The starting design is a 66-residue minibinder with three helices, set against a cytochrome c from Geothrix.

Target sequence: MLRIGNAAVLPCLGSIQRALSRLLLPGWVLLAALSAPAQVAEARARTIPELKAFFQQNCTRCHGLDGSAKGPDGRRLGGLDFTKAAHEFRTLSGPASEREIRTMIRTIRKGILFGYSMPAWKDQLSQEDATLMVREILLKAETGRTIEP

Starting binder sequence: MFLEAKQLIEDASGGKDPEKKKEYLDEFMERFDILFPNGDDDDDDDDIIYNLLILKLIQKGQAIAQ

The binder's N-terminus and helix 1 lie against the target's helical residues Ala85, Glu88, Glu100, Met104 and Thr107, and reach the loop residues Arg76 and Leu80. Helix 2 forms a salt bridge to the target's Arg99. An aspartate-rich stretch running into helix 3 faces the target's Arg106, Arg109, Lys110 and Lys122, and helix 3 continues over its Leu113 and Phe114. All structures here are predicted, and every verdict on binding is computed from them rather than measured.

Each mutant is compared with the working design, the best so far, which at first is the starting design.

The first mutant is L3H+E4Y. The binder's Leu3 rests against the target's Ala85, Glu88 and Glu100, while Glu4 hydrogen-bonds to Thr107 and the Met104 backbone, close to the like charge of Glu100. The predicted effect is negative. His3 hydrogen-bonds to Glu88 but loses Glu100, and Tyr4 moves over to Leu80 and Ile112. The rings may fit poorly here, pulling both positions off the target helix that carries Glu100.

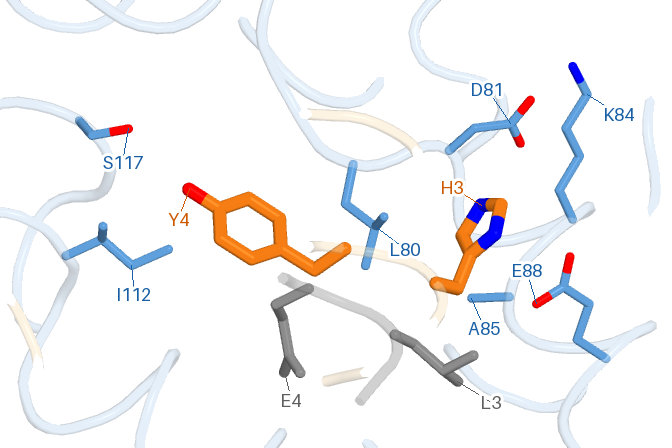
L3H+E4Y near the target's Leu80, Ala85, Glu88 and Ile112, with old side chains gray, new ones orange and target residues blue. Throughout, dashed lines are the polar contacts of just the one model drawn; a bond that most other predictions lack is treated as absent in the text.

L3R+Q62V changes the binder's Leu3 again, along with Gln62, which has no lasting contact with the target. This pair has a negative predicted effect. The mutant cannot be placed reliably, so its contacts are unknown. A long, charged arginine may suit the partly nonpolar leucine site badly, though Val62 could also contribute.

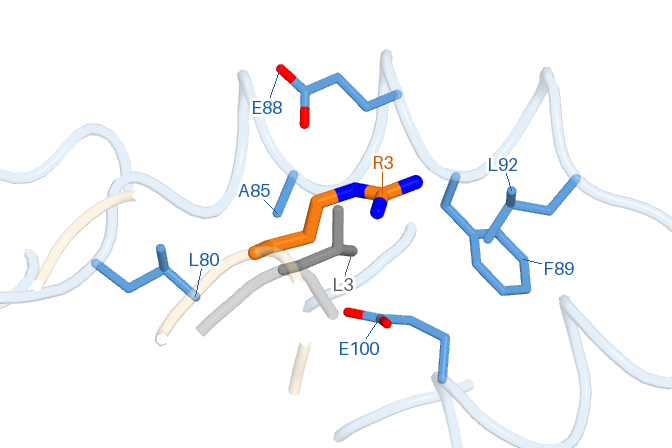
L3R beside the target's Ala85, Glu88, Phe89 and Glu100.

D11L replaces the helix 1 aspartate that forms a salt bridge with the target's Arg76. The predicted effect is strongly negative, and no dependable binding mode emerges. Leucine cannot pair with arginine, so this single change suggests that the salt bridge helps hold helix 1 in place.

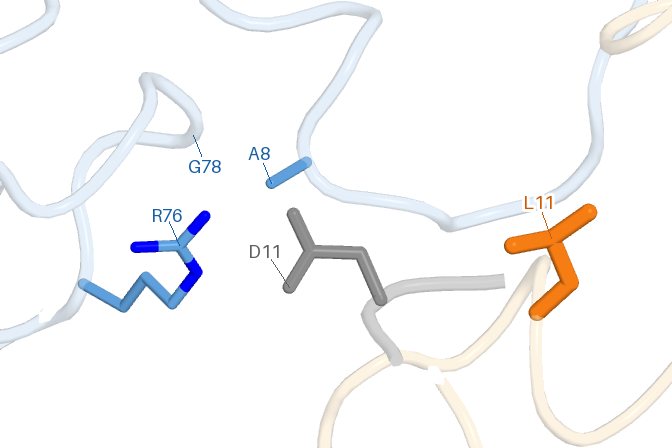
D11L laid onto the earlier design's pose, near the target's Arg76 and Gly78.

In Q7I+D47Q, the binder gives up Gln7, which lies against the target's Arg76 and Leu80, and Asp47, which pairs with Arg106 and Lys110. Here the predicted effect is negative. The mutant's placement is too uncertain to read contacts from, and the cost cannot be assigned to either change.

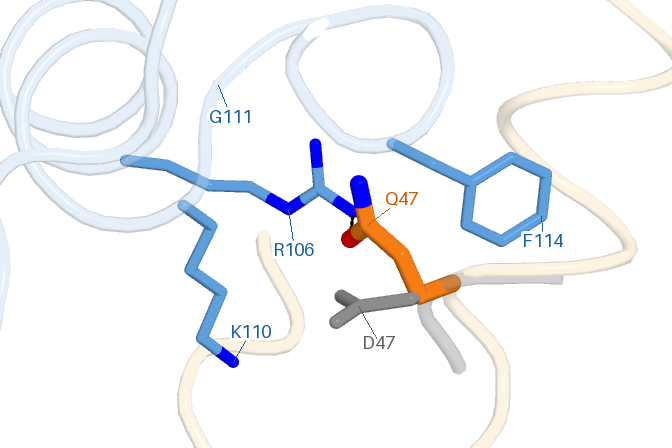
D47Q with the target's Arg106, Lys110 and Phe114.

A12E puts a charge at a helix 1 position that makes no steady contact with the target. Its predicted effect is neutral. Glu12 also stays clear, which probably explains the tolerance, although the binder's Asp41 loses its backbone hydrogen bond to the target's Lys110.

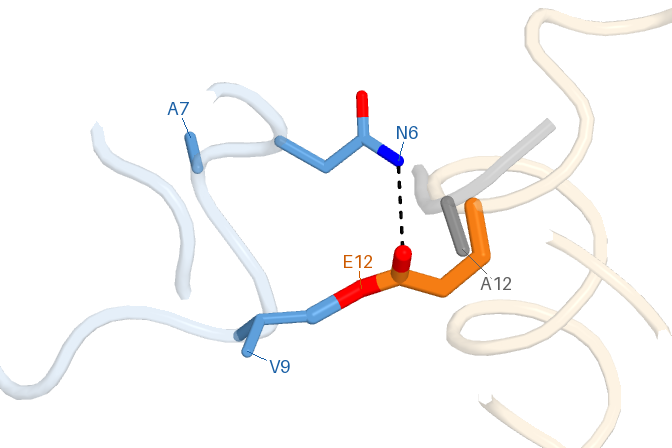
A12E and the target's Asn6, Ala7 and Val9.

E4Y+N51L replaces the binder's Glu4, by the target's Met104 and Thr107, and Asn51, which touches Leu113 and Phe114 and hydrogen-bonds to the Leu113 backbone. The predicted effect comes out negative, with no trustworthy arrangement of the complex. Leucine's side chain cannot make that hydrogen bond, but Tyr4 has already appeared in a poorer mutant, so either may be responsible.

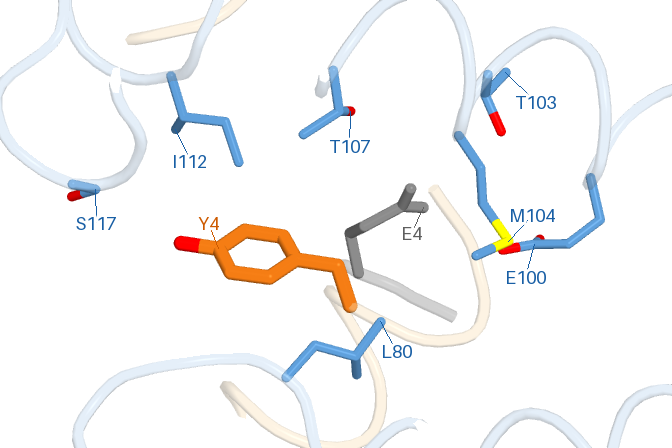
E4Y among the target's Leu80, Glu100, Met104, Thr107 and Ile112.

Q7E+I58L alters the binder's Gln7, next to the target's Arg76 and Leu80, and Ile58, which only grazes Leu113. Overall, the predicted effect is neutral. Glu7 keeps Leu80 and forms salt bridges with Arg76 and Lys84, while Leu58 remains peripheral. The new charge pairs bring no net gain, perhaps because exposed charges are already well served by water.

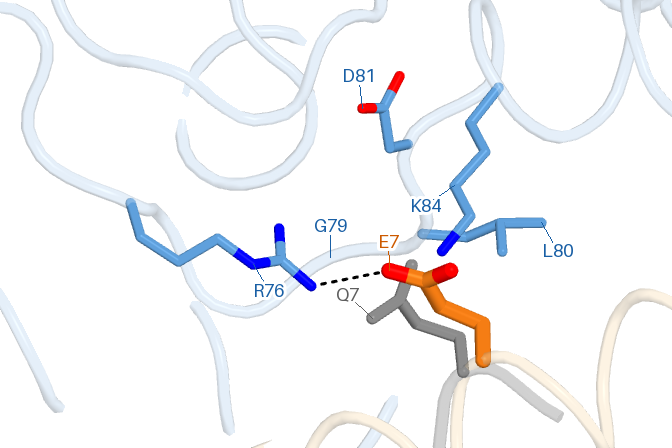
Q7E with the target's Arg76, Leu80 and Lys84.

F2V+E4R changes the binder's Phe2, which touches the target's Thr103 and makes a backbone hydrogen bond to Glu100, together with its neighbor in that site, Glu4. For this mutant the predicted effect is negative. Val2 hardly reaches Glu100, and Arg4 lies against Leu80 and Ile112, as Tyr4 did. Arginine removes the like-charge pairing but forms no salt bridge with Glu100, and it may be too long for the space by Met104.

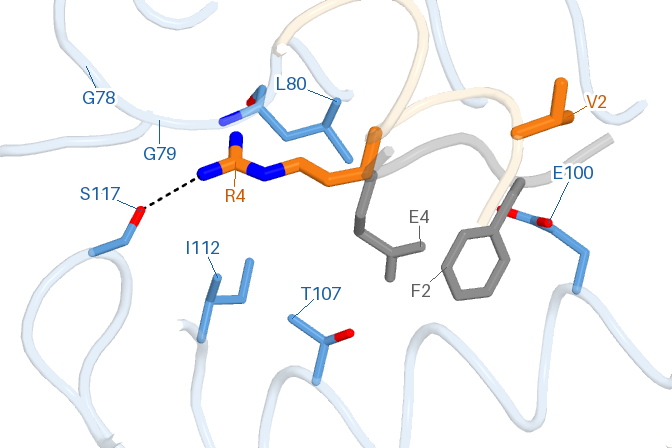
F2V+E4R near the target's Leu80, Glu100, Thr107 and Ile112.

E4I+D47L replaces two binder acids: Glu4, hydrogen-bonded to the target's Met104 and Thr107 near Glu100, and Asp47, paired with Arg106 and Lys110. The predicted effect is strongly positive, and this becomes the working design. Ile4 stays against Met104 and Thr107, Leu47 meets Phe114, and the binder's Leu3 gains Phe89. A compact nonpolar side chain at position 4 plausibly fills the site while relieving repulsion from Glu100, though the two changes share the credit.

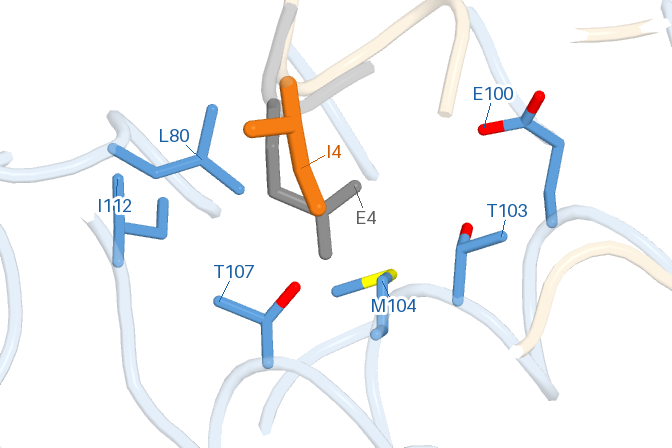
E4I among the target's Glu100, Thr103, Met104 and Thr107.

I48Y enlarges a helix 3 residue that just brushes the target's Phe114. The predicted effect is negligible. Tyr48 makes equally slight contact, so the added ring appears to find nothing more to cover.

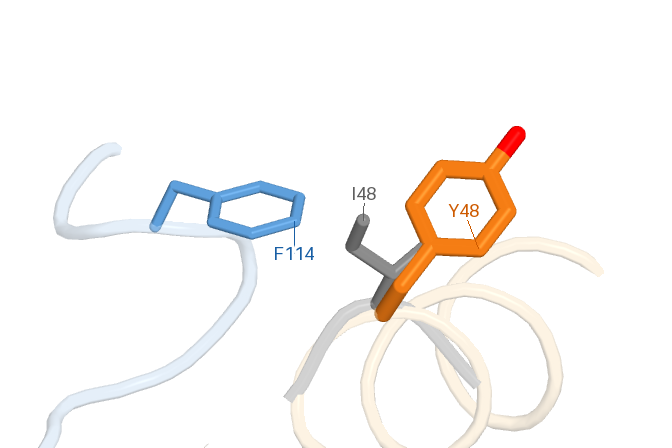
I48Y beside the target's Phe114.

M1L+I58V changes the binder's Met1, which touches the target's Thr103 and makes backbone hydrogen bonds to it and Glu100, and Ile58, at the fringe of Leu113. A strongly negative predicted effect follows. Leu1 keeps the methionine's contacts and Val58 has no steady partner. Elsewhere, the binder's Gln7 loses Arg76, and Phe32 and Asp33 loosen from Thr103 and Arg99. The contacts at the changed positions do not explain so large a drop.

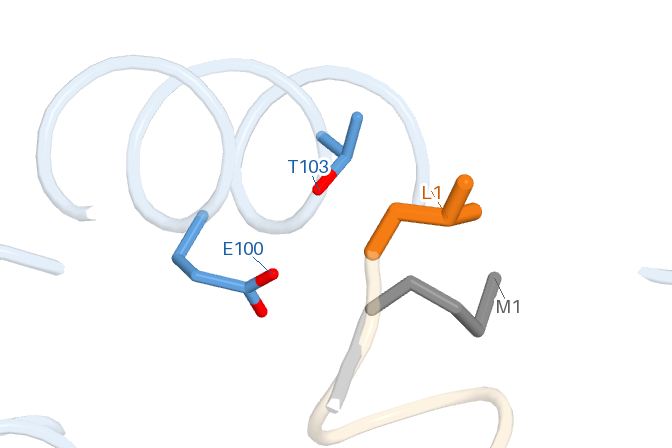
M1L with the target's Glu100 and Thr103.

L3I+L47N revises the binder's Leu3, now against the target's Glu88, Phe89 and Glu100, and Leu47, against Phe114. The predicted effect is positive, and both changes enter the working design. Ile3 retains those partners and adds Ala85, while Asn47 only skims Arg106. The binder's Gln7 gains a hydrogen bond to the Asp81 backbone, and Ile4 trades Thr107 for Thr103. Isoleucine's branching may seat helix 1 better, but its share is not isolated. Position 47 evidently need not be nonpolar.

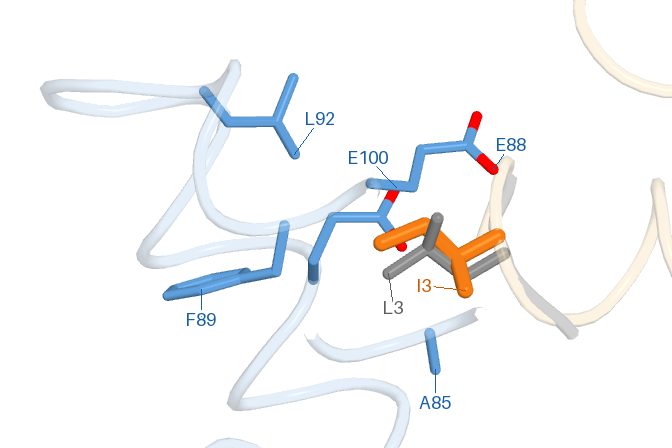
L3I among the target's Ala85, Glu88, Phe89 and Glu100.

M1L+Q7Y replaces the binder's Met1, by the target's Glu100 and Thr103, and Gln7, which touches Leu80 and hydrogen-bonds to the Asp81 backbone. Together they have a strongly negative predicted effect. Leu1 again keeps its partners, whereas Tyr7 leaves Asp81, lies against Gly79 and Leu80, and hydrogen-bonds to the Gly78 backbone. The ring may be too bulky for this loop, but M1L has now appeared in two large losses and is also suspect.

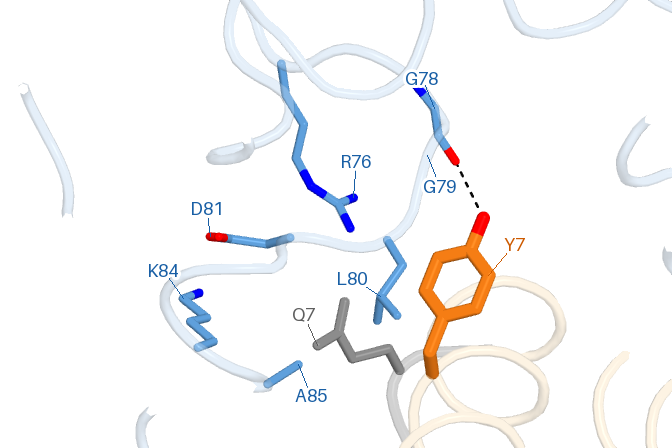
Q7Y along the target's Gly78, Gly79, Leu80 and Asp81.

Q7V+D44W changes that same Gln7 and the binder's Asp44, now only marginally in contact with the target's Lys110 and Lys122. On balance the predicted effect is neutral. The binder shifts, bringing Val7 against Leu80, Asp81, Lys84 and Ala85, and Trp44 against Thr103 and Arg106. Meanwhile binder residues 38 to 40 lose their hold on Arg102, Thr103 and Arg106, so gains and losses may cancel.

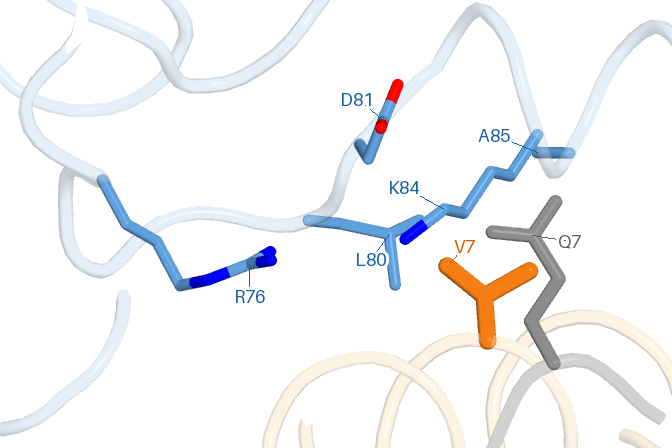
Q7V with the target's Leu80, Asp81, Lys84 and Ala85.

F2N removes a binder ring that now leans on the target's Glu88, at a position with a backbone hydrogen bond to Glu100. The predicted effect is positive, and Asn2 joins the working design. Asn2 itself touches Glu100 and Thr103 only lightly. Around it, the binder's Met1 moves to Leu92, Ile4 regains Thr107, and Lys6 settles against Glu88. A small polar residue just before helix 1 may let its neighbors seat better, and asparagine often suits the start of a helix.

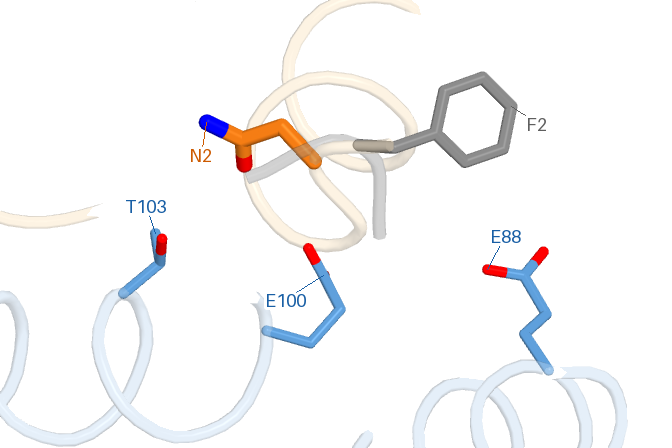
F2N near the target's Glu88, Glu100 and Thr103.

M29E+D33N alters helix 2, where Met29 grazes the target's Arg99 and Asp33 forms a salt bridge with it. This time the predicted effect is strongly negative. Glu29 finds no steady partner, and Asn33 keeps only a faint contact with Arg99. Losing the salt bridge is a likely cause, with the new acid poorly placed to restore it, though replacing Met29 could also disturb the fold.

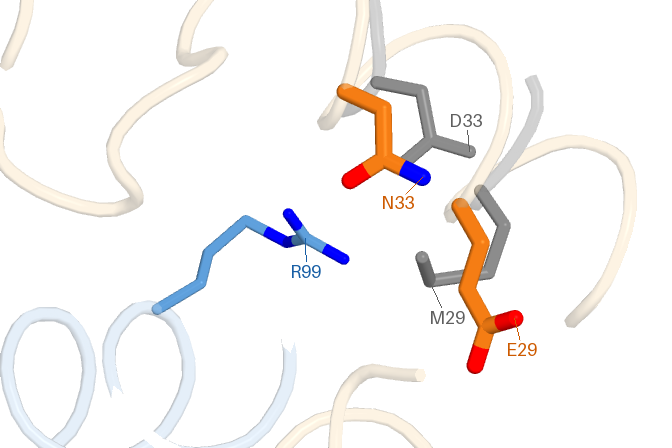
M29E+D33N beside the target's Arg99.

E10M+F36H changes the binder's Glu10, which has no stable target contact, and Phe36, whose backbone hydrogen-bonds to the target's Arg99. The pair's predicted effect is strongly negative. Met10 stays unengaged, while His36 keeps the backbone bond and adds a hydrogen bond to Arg106. However, the binder's Pro37, Gly39 and Asp40 lose Arg99, Thr103 and Arg106, respectively. Phenylalanine may support the shape of this loop, although a contribution from Met10 cannot be excluded.

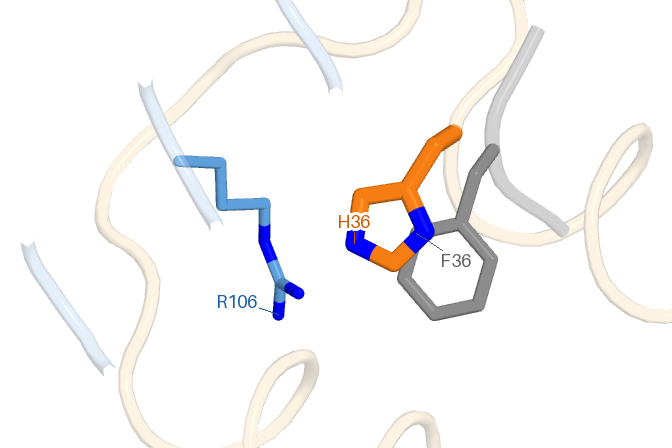
F36H next to the target's Arg106.

The best design overall is the one produced by F2N, which differs from the start by F2N+L3I+E4I+D47N. It is predicted to bind far better than the starting design, and its modelled interface is confident.

Final binder sequence: MNIIAKQLIEDASGGKDPEKKKEYLDEFMERFDILFPNGDDDDDDDNIIYNLLILKLIQKGQAIAQ

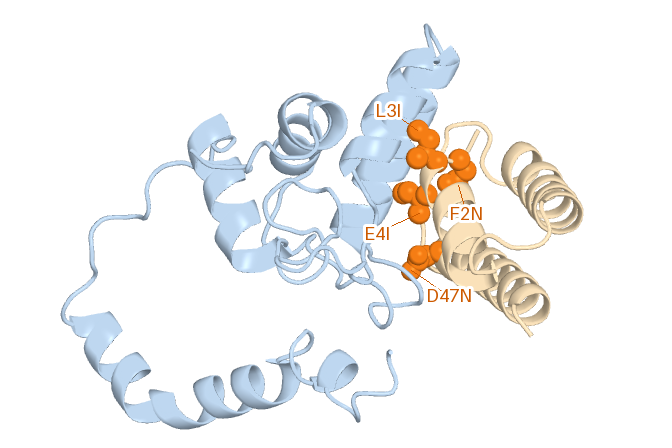
The whole final complex, with the target pale blue, the binder pale orange and side chains that differ from the start as orange spheres.

Against this target, the predictions favor compact, branched nonpolar side chains at the start of helix 1. The binder's Ile3 sits among the target's Ala85, Glu88, Phe89, Glu100 and Met104, and Ile4 covers Leu80, Thr103, Met104 and Thr107. Ahead of them, a small polar Asn2 is preferred to phenylalanine, and Met1 is best kept. Position 7, against the target's Leu80, tolerates glutamine, glutamate or valine in the combinations tried.

Around that patch, the predictions favor keeping the binder's Asp11 paired with the target's Arg76, and Asp33 with Arg99. They also favor preserving the binder loop from Phe36 to Asp41, whose backbone bonds to the target's Arg99, Arg102, Thr103 and Lys110, and whose Asp41 pairs with Arg106 and Lys110. On helix 3, position 47 needs no charge: Asn47 hydrogen-bonds to the target's Arg106, while Asn51 and Ile54 hold Leu113.

The changes to avoid, by these predictions, are rings or arginine at binder positions 3 and 4, and removal of the acids at 11 and 33. Leucine at 1, tyrosine at 7 and histidine at 36 also warrant caution. Apart from D11L, these warnings all rest on paired changes. Extra charge or bulk at the peripheral positions 12 and 48 brings no predicted gain.